Interviewer: The target is a virulence factor domain-containing protein from Chloroflexota: MTVGIEPEVNQETMARYQILYWEHIPIGVKATDVNGTVRENLPARFQEAVERASMRAGQTSAAAYTSMFKWGPEHEREGSAREVASAVVRELDETWNEEEALALYERGELDF

The starting nanobody, numbered sequentially, is: EVKLVESGGGLVQPGGSLRLSCAASGFTSSIYVMGWYRQTPGKQRDLVADILSMGATSYGDSVKGRFTISRDNTKNTVYLQMNSLKPEDTAVYYCARVEVTLDGIYDYWGQGTQVTVSS

The two are predicted to dock like this:
């Protein structure tokens, strides 16, 4: 679509985002731009991984289980909040490896 | 609209049994804790039992071995089987749910069902 439009590029669309984790496992993304906040869950296989991991960890109480949900560090990325949330979810879904994530978590390096 | 509906309370003799049900509707998160609390007049609500979305359970000390929490995922319903009931189990029993979402962590409560254990 190019008819009659000035060739100005809006380079100010940036979104800040964070990934919600249970220990080493991502479960969703929150992204915010000038227009608001978008939230997107990862696919169900990530919650299934949380279920397996919490059982192996010897979950001792509901309070301990719920306390493991923590937001990772804030990142910034070009795009709208919707575009960034979807891209981050897709990239995690395509590339995330549980063994690798656990190793990083155990070293305190997960949110790199 | 989210809703928790308790049922199954009533009057029972000491040593008897009751089964409480809590039907959950309108909730969308797959990450939650559901459970039962009880309250007598003038006291705070005490944990009776809870069950995590992955099935792990825990119990208050005074009910261990007598009460069992369980879940039927096809009906979105959590049960409390109460056996060997004692007069001190008399209370209003509340179903509760902690819903974990990307918006936050939210507590929901049912209206309560009376359990009375007396001879």
């Amino acid at each position: 679509m190019t008819v009659g439009i000035e060739p100005e590029v809006n380079q100010e669309t940036m979104a800040r985002y964070q990934i919600l984790y249970w220990e080493h496992i991502p479960i969703g993304v929150k992204a915010t731009d000038v227009n608001g906040t978008v939230r997107e869950n990862l696919p169900a296989r990530f919650q299934e991984a949380v279920e397996r991991a919490s059982m192996r960890a010897g979950q001792t109480s509901a309070a301990a289980y719920t306390s493991m949900f923590k937001w990772g560090p804030e990142h910034e990325r070009e795009g709208s909040a919707r575009e960034v949330a979807s891209a981050v979810v897709r990239e995690l879904d395509e590339t995330w490896n549980e063994e690798e994530a656990l190793a990083l978590y155990e070293r305190g390096e997960l949110d790199f | 609209e989210v809703k928790l509906v308790e049922s199954g309370g009533g009057l029972v003799q000491p040593g008897g049994s009751l089964r409480l049900s809590c039907a959950a509707s309108g909730f969308t998160s797959s990450i939650y804790v559901m459970g039962w609390y009880r309250q007598t007049p003038g006291k705070q609500r005490d944990l009776v039992a809870d069950i995590l979305s992955m099935g792990a359970t825990s119990y208050g000390d005074s009910v261990k071995g007598r009460f069992t929490i369980s879940r039927d995922n096809t009906k979105n319903t959590v049960y409390l089987q109460m056996n060997s009931l004692k007069p001190e189990d008399t209370a209003v029993y509340y179903c509760a749910r902690v819903e974990v979402t990307l918006d936050g962590i939210y507590d929901y409560w049912g209206q309560g069902t009376q359990v009375t254990v007396s001879s």

Designer: All structures and binding effects here are computed, not measured.

Interviewer: Binder Ile31 rests against target Ile27, Gln47, Tyr65 and Phe69, and binder Met54 against target Glu51. Is it true that Ile31→Asn/Met54→Tyr would leave binding unaffected?

Designer: No, predicted binding drops, so the starting design remains the incumbent. No reliable pose emerges, but polar asparagine may suit that largely hydrophobic patch poorly.

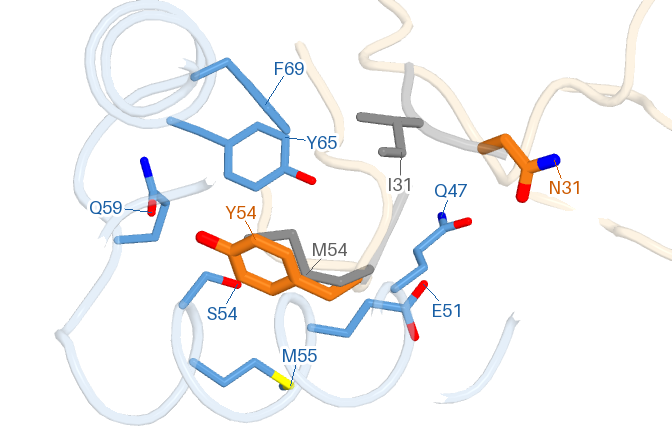
Ile31→Asn/Met54→Tyr overlaid on the earlier pose, with old side chains gray, new ones orange, and target residues, including Gln47, Glu51 and Tyr65, blue. Throughout, dashed lines are the polar contacts of just the one model drawn; only those that persist from model to model count as bonds in the text.

Interviewer: Binder Leu52 lies against target Tyr65, while binder Ser53 grazes target Glu51 and Tyr65. Say what Leu52→Val/Ser53→His does to the interaction.

Designer: It greatly loosens the modelled interaction, leaving the pose uncertain. Valine may fall short of the tyrosine, or histidine may crowd its neighbours.

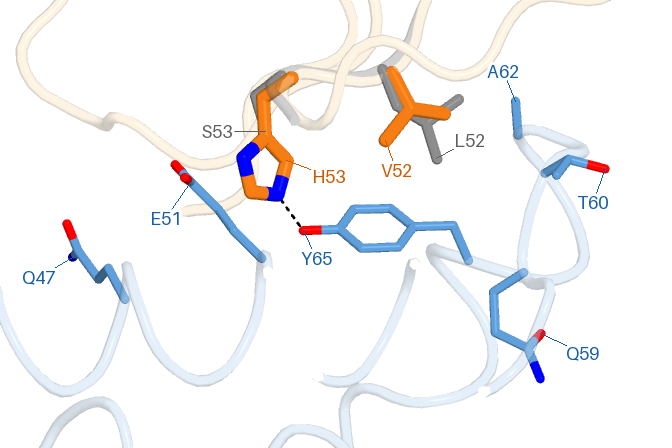
Leu52→Val/Ser53→His near target Glu51 and Tyr65.

Interviewer: Binder Ser30 hydrogen-bonds to target Gln47, and binder Asp50 brushes target Ala62. Would you expect Ser30→Asp/Asp50→Ser to help engagement?

Designer: Yes, it is predicted to help, and this candidate becomes the incumbent. Asp30 bonds to target Gln47 through its backbone, while Ser50 lightly touches target Thr60, Ser61 and Ala62. Removing a charge beside that loop may help, though neither substitution is tested alone.

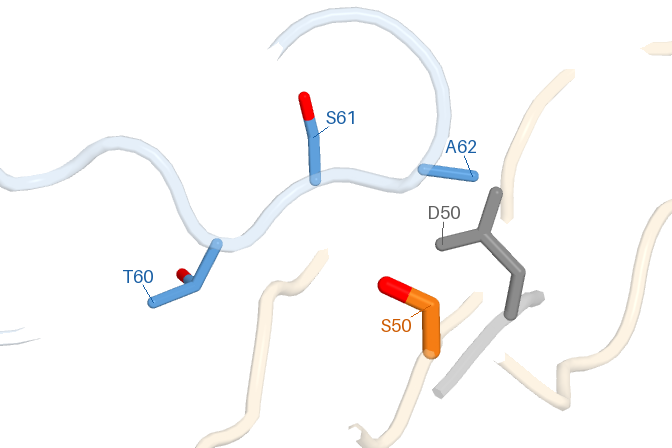
Asp50→Ser near target Thr60, Ser61 and Ala62.

Interviewer: Binder Leu52 now contacts target Thr60 and Tyr65, and binder Asp103 forms a salt bridge with target Arg39. Could Leu52→Gly/Asp103→Ile give the target a stronger partner?

Designer: No, a far weaker one is predicted, without a dependable pose. Glycine has no side chain to pack and isoleucine cannot pair with arginine's charge, so both losses could matter.

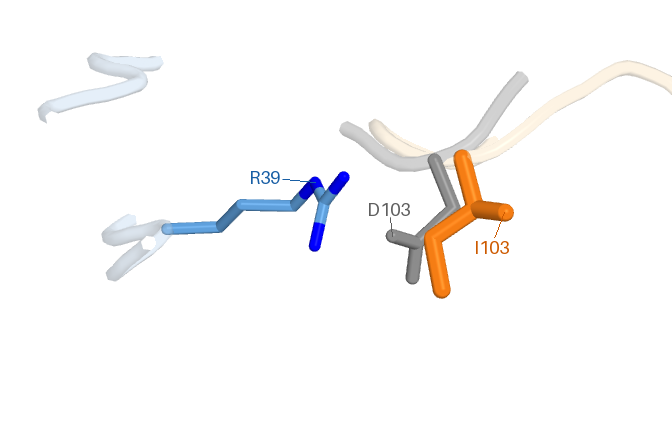
Asp103→Ile near target Arg39.

Interviewer: Binder Leu102 nestles among target Leu20, Gly28, Arg39, Glu40, Asn41 and Trp71, its backbone bonding to Arg39. Does Leu52→Arg/Leu102→Gln, which also replaces the leucine on target Tyr65, impair binding?

Designer: Yes, predicted binding is severely impaired. Arg52 keeps target Tyr65, adding a salt bridge to Glu51 and hydrogen bonds to Ser54 and the Gln59 backbone. Gln102 contacts only target Lys30 and Trp71, and binder Ile31, Ser53 and Asp103 lose contacts. The new polar bonds apparently cannot replace the lost packing.

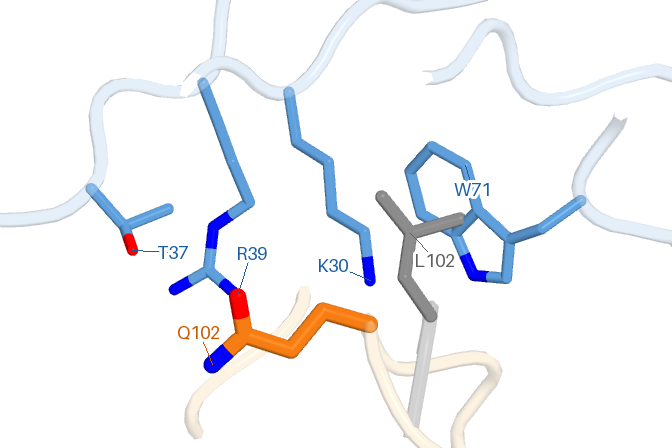
Leu102→Gln near target Lys30, Arg39 and Trp71, with the old binder overlaid on the new pose.

Interviewer: Binder Ser50 skims target Thr60 through Ala62, and binder Ile105 skims target Thr66 and Phe69. Would Ser50→Asp/Ile105→Pro leave binding unaffected?

Designer: No, computed binding falls sharply, and the pose is unresolved. The restored charge may be unwelcome, or proline may distort the binder's CDR3 loop.

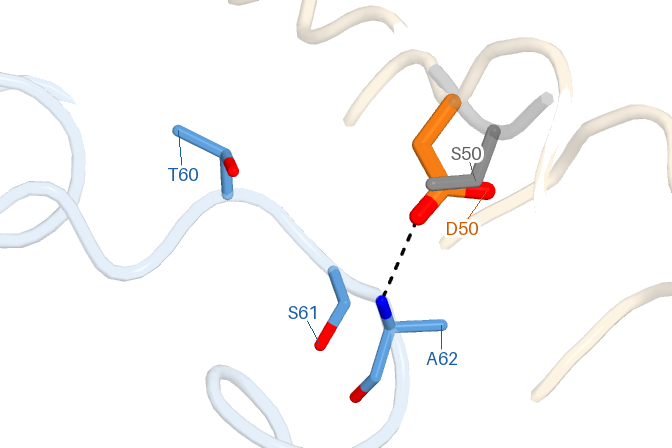
Ser50→Asp near target Thr60, Ser61 and Ala62.

Interviewer: Binder Tyr32 hardly reaches target Tyr65. Binder Met54 contacts target Glu48 and Glu51, with a backbone bond to the latter. What does Tyr32→Arg/Met54→Ile do to the interaction?

Designer: It loosens the predicted interaction. Arg32 finds no lasting contact, and Ile54 keeps target Glu51 but loses Glu48. A side chain branching so near the backbone may fit this helix less well.

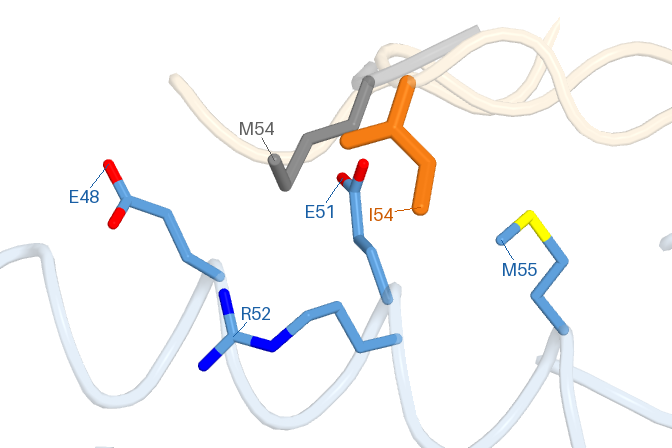
Met54→Ile near target Glu48 and Glu51.

Interviewer: Binder Val33 meets target Ala62 and Tyr65, and binder Leu102 occupies the target's Leu20 and Trp71 pocket. Should Val33→Leu/Leu102→Asp help engagement?

Designer: No, it is expected to hinder engagement badly, and no pose is convincing. Burying aspartate is probably costly, and the larger Leu33 may not fit.

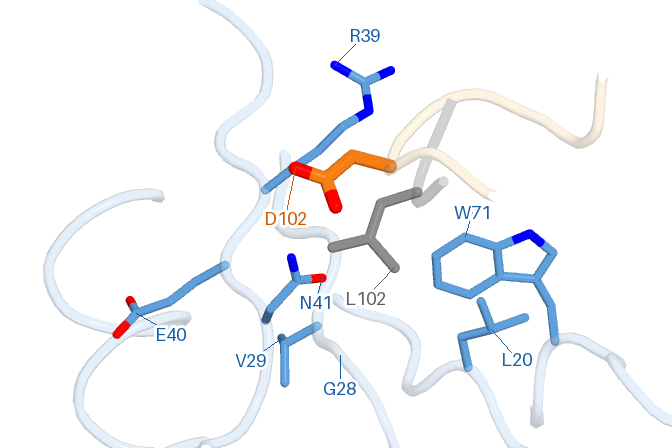
Leu102→Asp overlaid on the earlier pose, near target Leu20, Arg39 and Trp71.

Interviewer: Binder Leu52 touches target Thr60 and Tyr65, and binder Ser58 touches target Ser61. Does Leu52→Glu/Ser58→Leu make a stronger partner?

Designer: No, the prediction is a much weaker one, with uncertain placement. Glutamate may pack poorly against the tyrosine and repel target Glu51.

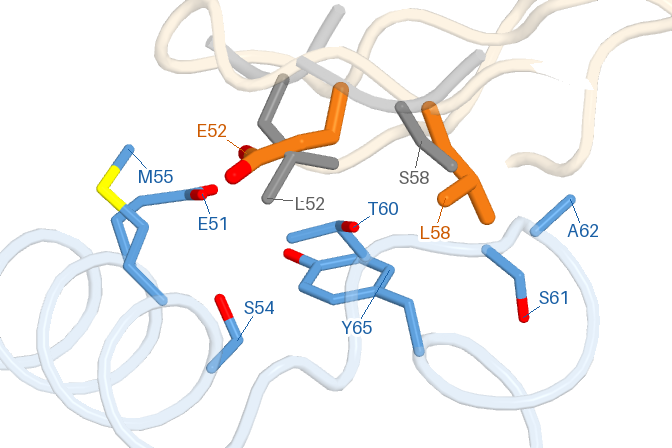
Leu52→Glu/Ser58→Leu near target Glu51, Ser61 and Tyr65.

Interviewer: Binder Tyr32 still grazes target Tyr65, and binder Met54 lies along target Glu48 and Glu51. Does Tyr32→Trp/Met54→Leu impair binding?

Designer: No, predicted binding improves, making this the incumbent. Leu54 keeps methionine's contacts and adds target Gln47. Binder Val98 and Ile105 gain packing against target Thr66 and Phe69, respectively. Leucine may fit the helix better, though Trp32, which has no persistent target contact, could contribute indirectly.

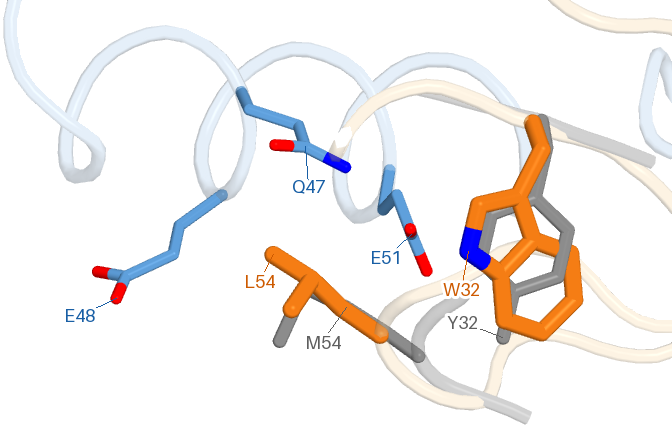
Tyr32→Trp/Met54→Leu with target Gln47, Glu48 and Glu51.

Interviewer: Binder Ser53 now hydrogen-bonds to target Gln47 and Glu51, and binder Ser58 to target Thr60. Is it true that Ser53→Ala/Ser58→Gly would leave binding unaffected?

Designer: No, predicted binding rises, and both substitutions carry forward. Ala53 retains a backbone bond to target Glu51, Gly58 makes one to target Thr60, and binder framework Leu47 reaches target Ser61. Smaller side chains may let the binder's CDR2 loop settle closer.

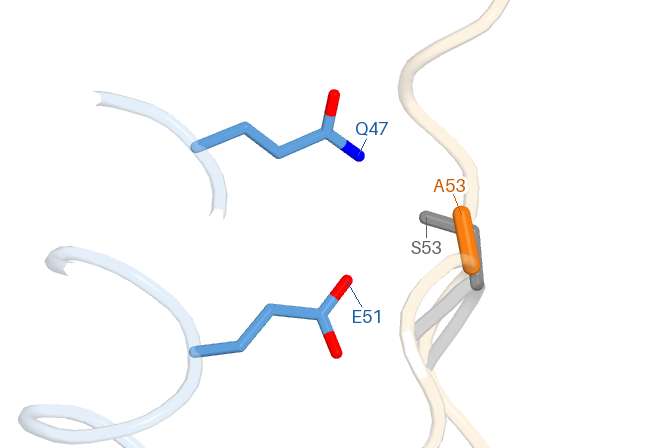
Ser53→Ala near target Gln47 and Glu51.

Interviewer: Binder Asp30 and Gly58 make backbone bonds to target Gln47 and Thr60, respectively. Would you expect Asp30→Tyr/Gly58→Lys to help?

Designer: No, it hinders modelled engagement. Tyr30 adds contacts with target Asn41 and the Leu42 backbone, and Lys58 lies against target Thr60 and Ser61. But binder Ala56 and Thr57 lose backbone bonds, and binder Leu47 loses its packing, so lysine may be pushing CDR2 away.

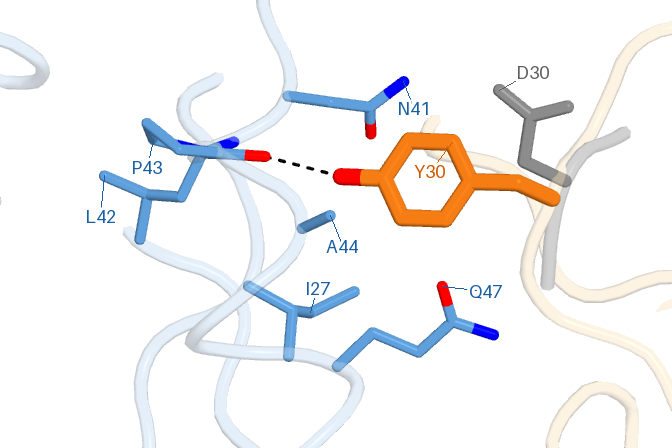
Asp30→Tyr near target Asn41, Leu42 and Gln47.

Interviewer: Binder Leu102 contacts target Leu20, Gly28, Arg39, Glu40 and Trp71, while binder Ile105 contacts target Thr66 and Phe69. Could Leu102→Phe/Ile105→Val make a stronger partner?

Designer: No, a weaker one is predicted, despite some gains elsewhere. Phe102 trades target Leu20 and Glu40 for Val29 and Lys30, and Val105 loses target Phe69. Shape seems to matter as well as hydrophobicity.

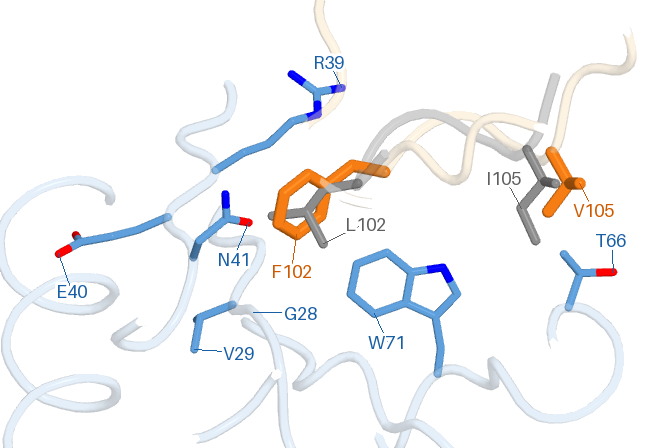
Leu102→Phe/Ile105→Val near target Arg39, Thr66 and Trp71.

Interviewer: Binder Ala56 touches target Met55 and makes a backbone bond to target Glu51, while binder Leu102 fills its pocket. Does Ala56→Pro/Leu102→Pro impair binding?

Designer: Yes, computed binding suffers greatly. Pro56 touches target Glu51 and Met55 but has no amide hydrogen to donate, and binder Gly55 also loses its bond to Glu51. Pro102 retains only target Arg39 and Trp71. Either proline could be responsible.

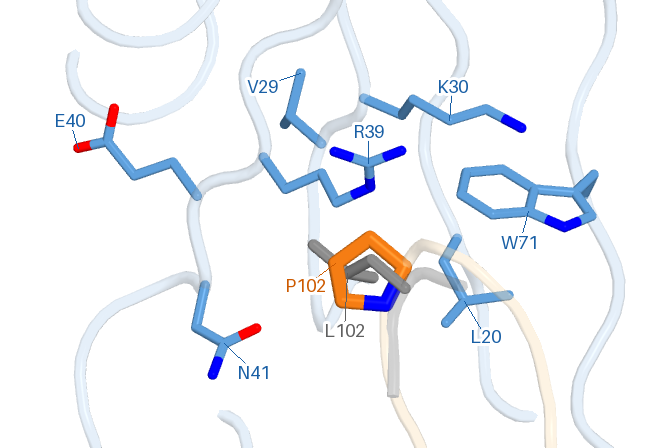
Leu102→Pro near target Leu20, Arg39 and Trp71.

Interviewer: Binder Ser50 now bonds to the target's Thr60 backbone, and binder Leu54 covers target Gln47, Glu48 and Glu51. Would Ser50→Asp/Leu54→Phe leave binding unaffected?

Designer: No, predicted binding drops. Asp50 touches target Ala62 instead, and Phe54 shifts to target Glu51, Met55 and Tyr65, losing its backbone bond. Aspartate probably cannot replace serine as a hydrogen-bond donor, and the ring may displace CDR2.

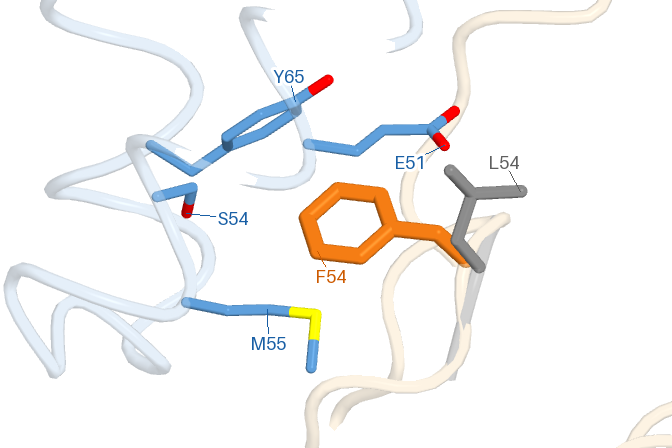
Leu54→Phe near target Glu51, Met55 and Tyr65, with the old binder overlaid on the new pose.

Interviewer: Binder Leu52 sits against target Glu51 and Tyr65, and binder Gly58 bonds to target Thr60. Say what Leu52→Ser/Gly58→Thr does to the interaction.

Designer: It greatly loosens the predicted interaction. Ser52 hydrogen-bonds to target Glu51 and Thr58 to target Thr60, but binder Ser50, Ala53 and Leu54 lose their bonds. Leucine's packing may be what holds this loop in place.

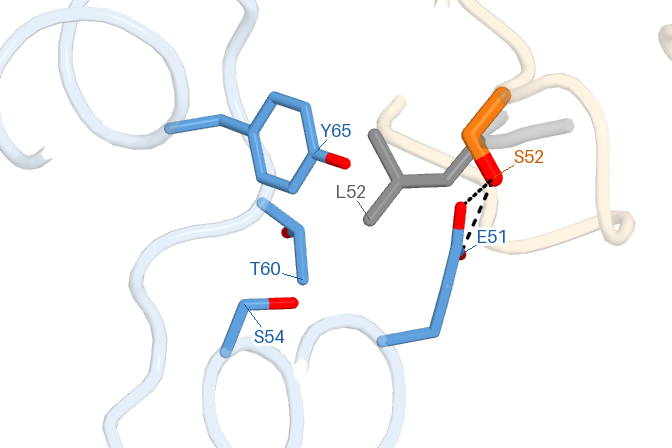
Leu52→Ser near target Glu51 and Tyr65.

Interviewer: Which candidate is best overall?

Designer: The incumbent, carrying Ser30→Asp/Tyr32→Trp/Asp50→Ser/Ser53→Ala/Met54→Leu/Ser58→Gly, has a confidently modelled interface and is predicted to bind far better than the start: EVKLVESGGGLVQPGGSLRLSCAASGFTSDIWVMGWYRQTPGKQRDLVASILALGATGYGDSVKGRFTISRDNTKNTVYLQMNSLKPEDTAVYYCARVEVTLDGIYDYWGQGTQVTVSS

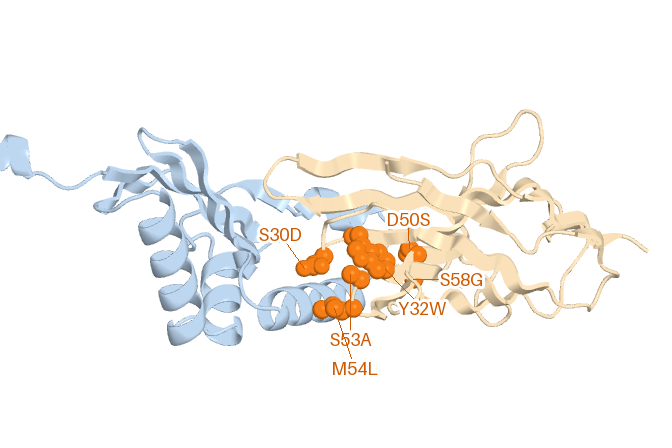
The final complex, with the target pale blue, the binder pale orange and substituted side chains as orange spheres.

Interviewer: What does this target want from a binder?

Designer: The predictions favor two binder leucines: Leu52 against target Tyr65, and Leu102 among target Leu20, Arg39 and Trp71. Every candidate replacing either fares worse, although substitutions always come paired, so individual roles are inferred. Binder Val33, Val98, Val100 and Ile105 add hydrophobic packing across target Ala62, Tyr65, Thr66 and Phe69, and binder Asp103 pairs with target Arg39.

They also favor a close-fitting CDR2, with small, uncharged Ser50, Ala53 and Gly58, Leu54 along the target helix, and a backbone free to bond to target Glu51 and Thr60. They argue against aspartate at binder position 50, aromatics at 54, bulk at 58 and prolines in the contact loops. New polar contacts do not appear to pay when they cost leucine packing or those backbone bonds.